Student: Which surface does the binder cover on this DNA-binding protein from Pseudomonadaceae? The target sequence may be a single domain of it.

Target: MSITERALRLISQSNLSELTRAGDTDYNRWVSIKRGRARVGADEVEILGKVYPHYRWWLSTGEVLPEVGQTSPDHDQANPAG

Starting minibinder, 75 residues: MSEVDEFLAGLSPAALEGMARYAYEAYGLPPDAADPEEAVRALWERFSPDWRRSLLRQARKVRRLLRRAARRARR

Predicted complex (target, then binder):
Amino acid sequence: MSITERALRLISQSNLSELTRAGDTDYNRWVSIKRGRARVGADEVEILGKVYPHYRWWLSTGEVLPEVGQTSPDHDQANPAG
Amino acid sequence: MSEVDEFLAGLSPAALEGMARYAYEAYGLPPDAADPEEAVRALWERFSPDWRRSLLRQARKVRRLLRRAARRARR
Repeated sequence: MSITERALRLISQSNLSELTRAGDTDYNRWVSIKRGRARVGADEVEILGKVYPHYRWWLSTGEVLPEVGQTSPDHDQANPAG
Repeated sequence: MSEVDEFLAGLSPAALEGMARYAYEAYGLPPDAADPEEAVRALWERFSPDWRRSLLRQARKVRRLLRRAARRARR
């Protein structure tokens, strides 16, 4: 799974208005990315890491480090609330 | 060791390969798969200072964890 695919996964579970505010960005850019008409750039990866601080390592690398609080959506589904 | 060198040291081979592929696909950065570190160094320059700092913090934790694991394996 690539950074682009992981980013799109987080975007799919996000409120685009919240992403827009978090990054002080253009709502329509997020819509275009979600539709596959624009690339997920490094700026969008950074914004997602601000909204999801627990996923920033997984977002960049595809790997989790639960020992230091860096997880993924799949890890959290498999290990809910502890 | 430079900041990007510290970040690279925290990446598994699979993570390095994946980031190199992203650099090429998203930015057209060095497409030579034979040197994925060069591609990731170029990608690193696209990250904001705040994002670099965040990634470095995690990479340093990974290195500490790897050093602990290597000591245990050496017994």

Tutor: It covers a largely helical face, including the target's Ile3, Ala42, Val45, Glu46, Arg56, Trp57 and Thr61, plus loop residues such as Glu63 and Val68. These structures and outcomes are model predictions, so experiments might show something different. Each design is compared with the baseline, meaning the best so far.

Student: What does methionine in place of the binder's Trp51 do?

Tutor: Predicted affinity is about the same. The tryptophan, in helix 4, lies against the target's Val45, Glu46, Gly49 and Arg56. Methionine retains Glu46 and Arg56, so a long nonpolar chain seems an adequate substitute. The baseline keeps tryptophan.

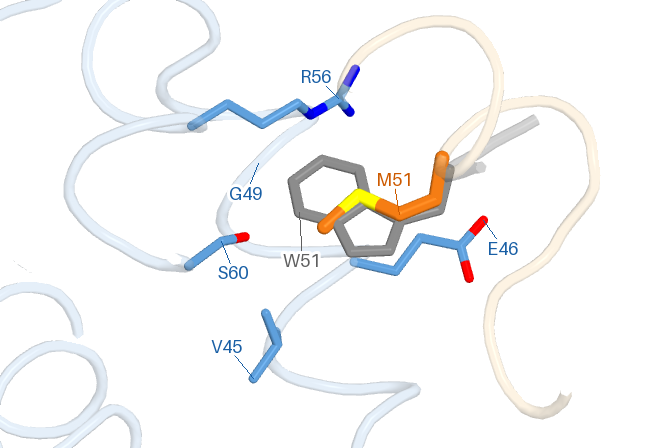
Methionine (orange) in place of Trp51 (gray), with target Val45, Glu46, Gly49 and Arg56 in blue. Each close-up shows one of several predicted models, with close polar atoms joined by dashes; the text counts only contacts that most of the models share.

Student: And glycine in place of Phe7?

Tutor: That brings a large predicted loss. Phe7, in helix 1, rests on the target's Trp57, and with glycine the binder cannot be placed reliably. Losing the ring probably matters, and flexible glycine may also loosen the helix.

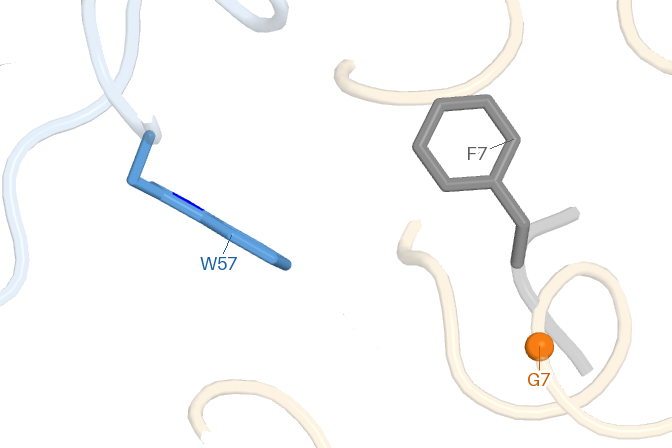
Glycine in place of Phe7, with target Trp57.

Student: How about leucine in place of Met19, with valine in place of Ala39?

Tutor: Together they leave predicted affinity level. In helix 2, Met19 grazes the target's Ile3 and Ser60, while leucine settles against Ile3. Position 39, in helix 3, has no lasting target contact either way. Neither edit is kept.

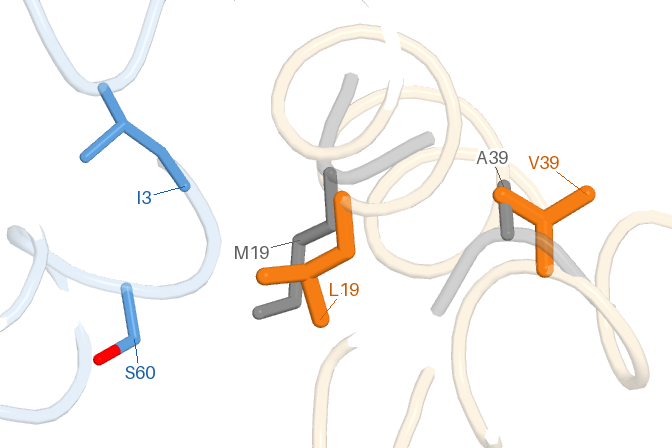
Leucine in place of Met19 and valine in place of Ala39, with target Ile3 and Ser60.

Student: What about lysine in place of Trp51?

Tutor: It is expected to hurt. The ring's packing around the target's Val45 and Gly49 gives way to an uncertain binding arrangement. Since methionine is tolerated, the likely problem is putting a charge in a partly buried site.

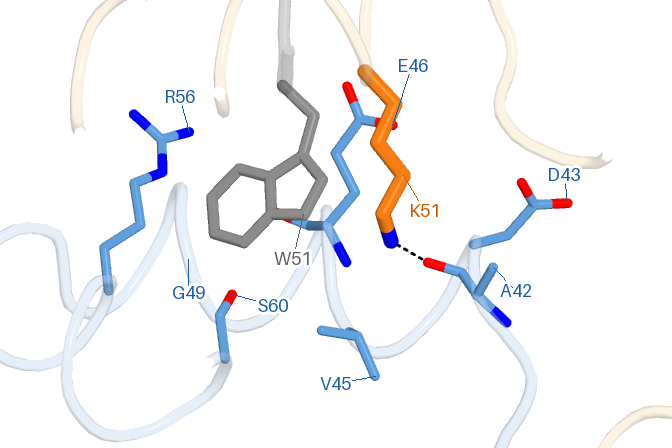
Lysine in place of Trp51, with target Val45, Glu46, Gly49 and Arg56.

Student: Does serine in place of Lys61 matter?

Tutor: The prediction hardly moves. Lys61, in helix 4, leans on the target's Val68, which serine scarcely reaches. The binder's Ser54 also loses its hydrogen bond to target Arg56, so neither contact looks essential. Lysine stays.

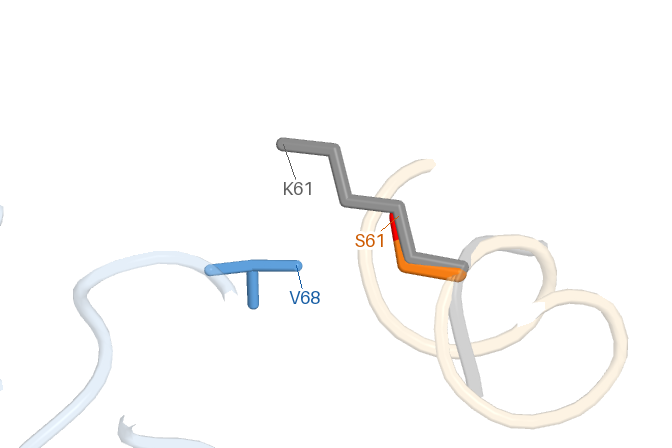
Serine in place of Lys61, with target Val68.

Student: And glycine in place of Ala14?

Tutor: No real change is predicted. This helix 2 alanine only brushes the target's Glu63, and glycine makes no persistent contact, so there seems little to lose. The baseline stands.

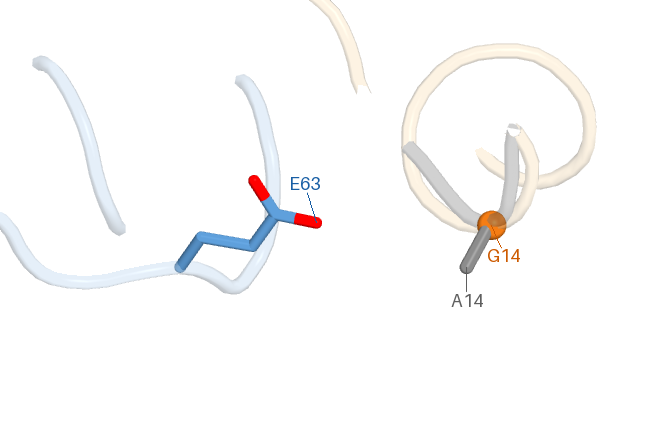
Glycine in place of Ala14, with target Glu63.

Student: What happens with lysine in place of Ala15 and leucine in place of Tyr22?

Tutor: Predicted affinity is far lower. Both sit in helix 2: Ala15 meets the target's Thr61, while Tyr22 touches its Ile3 and hydrogen-bonds to its Val40 backbone. The edited binder has no dependable placement, and this design alone cannot apportion the blame.

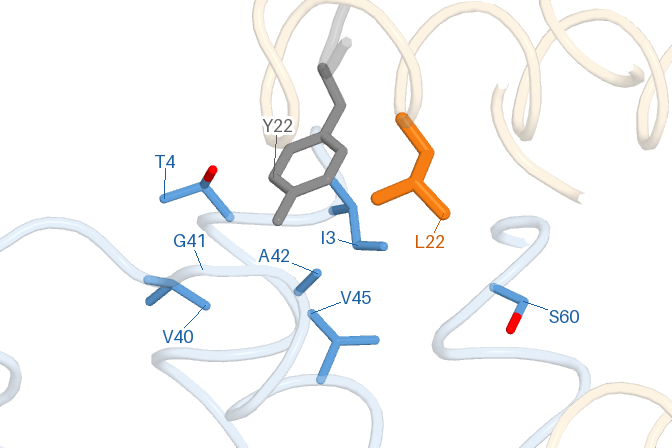
Leucine in place of Tyr22, with target Ile3, Val40, Val45 and Ser60.

Student: How does valine in place of Ala59 fare?

Tutor: It is predicted to be neutral and is not kept. Either residue reaches the target's Trp57 from helix 4, but with valine the binder's Phe7 and Val62 lose touch with that ring. The added bulk may simply trade one contact for others.

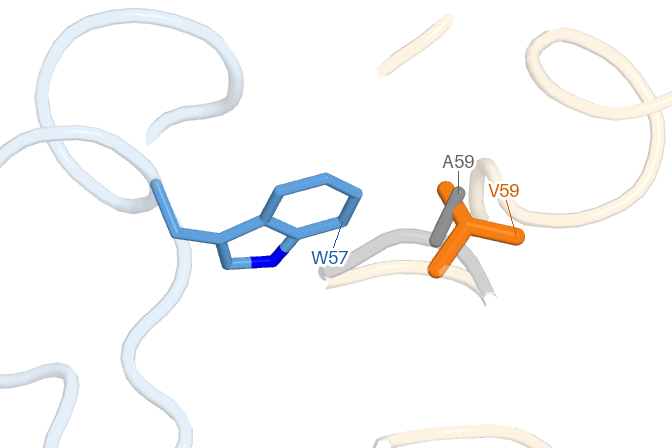
Valine in place of Ala59, with target Trp57.

Student: And asparagine in place of Asp50?

Tutor: Expected binding is much the same, so aspartate stays. Both side chains only skim the target's Glu46 from helix 4, which suggests there is little repulsion to relieve by removing the negative charge.

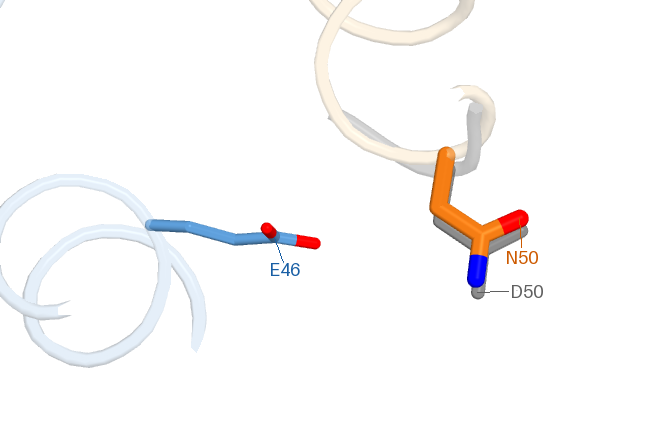
Asparagine in place of Asp50, with target Glu46.

Student: What about leucine in place of Phe47?

Tutor: Predicted affinity is higher, and this becomes the baseline. The loop phenylalanine sits on the target's Ala42, whereas leucine merely grazes its Glu46, and the binder shifts. Binder Met19 now meets target Ser60 and Thr61, and binder Tyr22 also reaches Ser60. The binder's Tyr22, Ala26 and Tyr27 give up hydrogen bonds to target Val40, Arg39 and Ala42, respectively. The benefit plausibly comes from reseating helix 2.

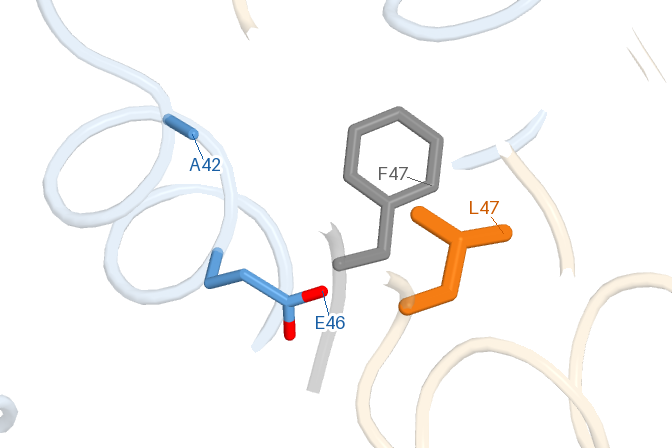
Leucine in place of Phe47, with target Ala42 and Glu46.

Student: What comes of leucine in place of Trp51, with serine in place of Gln58?

Tutor: The pair is expected to hurt badly. In this baseline, Trp51 also reaches the target's Leu59 and hydrogen-bonds to its Ser60, while Gln58, in helix 4, contacts target Trp57 and Gln70. No convincing complex emerges after the edits. Leucine may fill the tryptophan's site poorly, though that edit is not isolated.

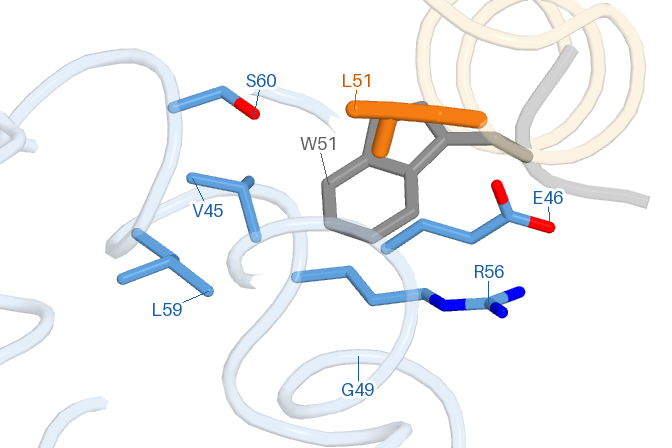
Leucine in place of Trp51, with target Val45, Glu46, Arg56, Leu59 and Ser60.

Student: And valine in place of Ala26?

Tutor: That gives a large predicted gain and is carried forward. From helix 2, alanine hardly reaches the target's Ala42, but valine nestles among its Ile3, Ala42 and Val45. Filling this hydrophobic patch apparently outweighs the lost packing of binder Glu25 against target Ser2.

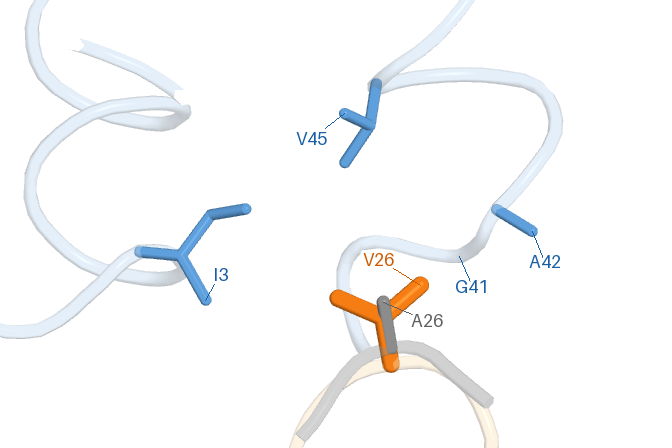
Valine in place of Ala26, with target Ile3, Gly41, Ala42 and Val45.

Student: What does serine in place of Gln58 do alone?

Tutor: It is expected to help, and it joins the baseline. Serine keeps contact with the target's Trp57 but drops its Gln70. Binder Val62 gains target Val68, while binder Asp50 and Ser54 lose their salt bridge and packing, respectively, with target Arg56. A smaller residue may let helix 4 settle differently. This also points to leucine at 51 as the likelier cause of the paired loss.

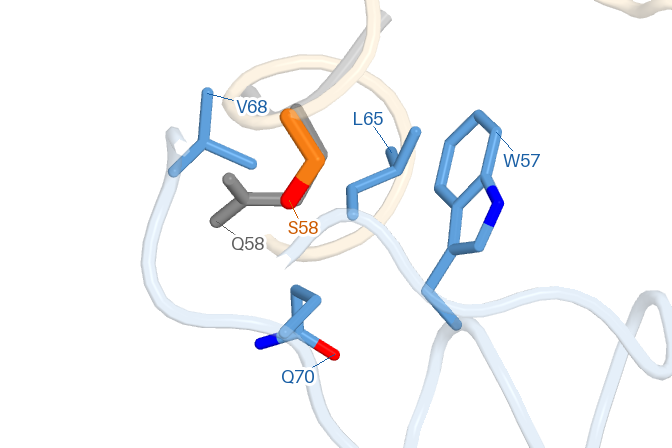
Serine in place of Gln58, with target Trp57, Leu65, Val68 and Gln70.

Student: How about isoleucine in place of Leu29, with valine in place of Ala59?

Tutor: Predicted affinity is higher, and both are kept. Loop position 29 makes no stable target contact before or after, and position 59 stays on the target's Trp57, so the contacts do not explain it. Valine alone is neutral on an earlier baseline, and neither edit can take sole credit here.

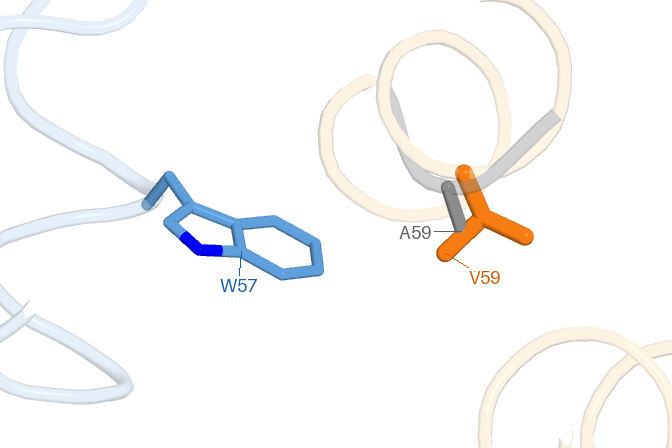
Valine in place of Ala59, with target Trp57.

Student: And methionine in place of Val62?

Tutor: The prediction holds steady, and valine stays. This helix 4 position exchanges the target's Leu65 for its Glu67 while keeping its Val68, seemingly an even trade.

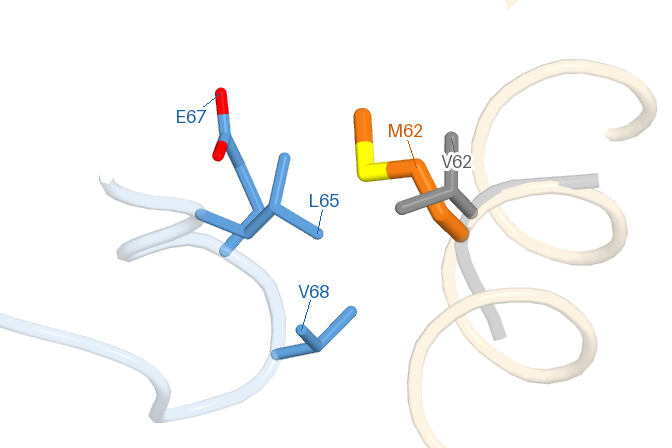
Methionine in place of Val62, with target Leu65, Glu67 and Val68.

Student: What does lysine in place of Ala15 do alone?

Tutor: It brings a predicted loss. Lysine keeps alanine's contact with the target's Thr61, reaches its Trp57 and forms a salt bridge with its Glu63. However, binder Ser12 loses its hydrogen bond to Glu63, and binder Val62 leaves target Val68. The long side chain may disturb more than it adds.

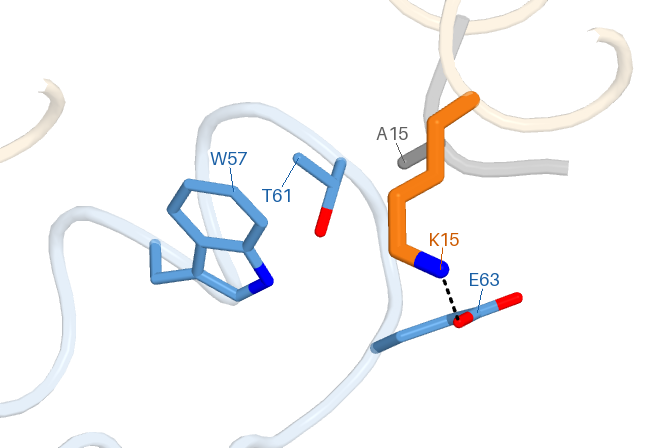
Lysine in place of Ala15, with target Trp57, Thr61 and Glu63.

Student: And leucine in place of Tyr22 alone?

Tutor: Predicted affinity is essentially unchanged, so tyrosine stays. Leucine holds the target's Ile3 and Ser60 but not its Val45. Binder Val26 gains target Gly41, while binder Glu25 loses hydrogen bonds to target Ser2 and Thr4. Lysine at 15 thus looks the more harmful half of the earlier pair, although the baselines differ.

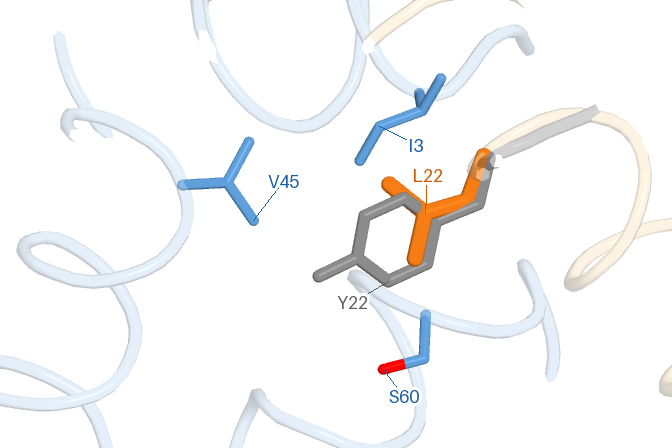
Leucine in place of Tyr22, with target Ile3, Val45 and Ser60.

Student: What about isoleucine in place of the binder's Leu65?

Tutor: It makes no appreciable predicted difference and is not kept. Both isomers lie against the target's Glu67 from helix 4, suggesting that branching matters little here.

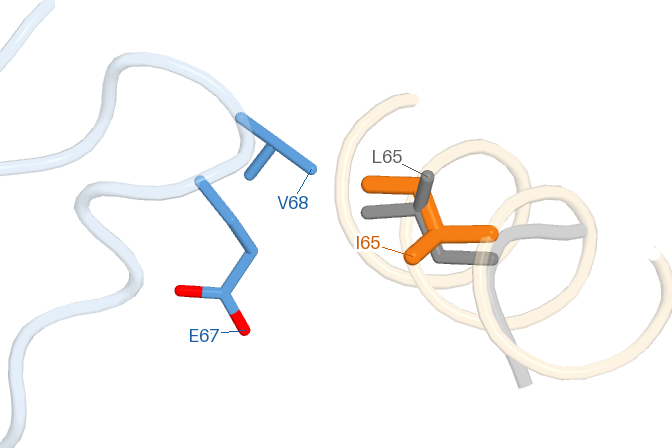
Isoleucine in place of binder Leu65, with target Glu67 and Val68.

Student: Which design is best overall?

Tutor: The one carrying Val26, Ile29, Leu47, Ser58 and Val59. Its predicted affinity is far higher than the starting design's, and its interface is modelled with confidence.

Final design: MSEVDEFLAGLSPAALEGMARYAYEVYGIPPDAADPEEAVRALWERLSPDWRRSLLRSVRKVRRLLRRAARRARR

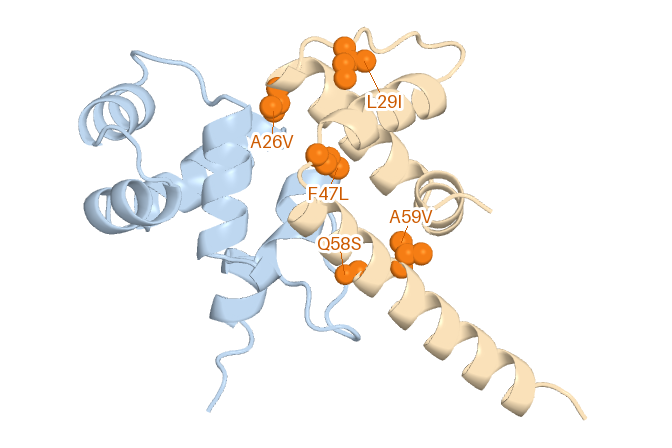
The final complex, with the target pale blue, the binder pale orange and side chains that differ from the start as orange spheres.

Student: So what does this target want from a binder?

Tutor: The predictions favor nonpolar cover for two patches. The target's Ile3, Ala42 and Val45 suit a compact, branched valine at binder position 26, with tyrosine or leucine alongside at 22. The target's Trp57 is surrounded by the binder's Phe7, Leu11, Leu55 and Val59, with a small serine preferred to glutamine at 58.

Binder position 51 suits a large, uncharged side chain: tryptophan, or methionine on the starting baseline. Leucine is favored over phenylalanine at 47, probably for how it seats the binder. Hydrogen bonds from the binder's Ser12 and Ser48 to target Glu63 and Glu46 accompany this packing, while binder positions 61, 62 and 65 tolerate the edits tried.

The predictions argue against glycine at 7, lysine at 15 or 51, and probably leucine at 51. Close hydrophobic fit appears to count for more on this surface than an added salt bridge.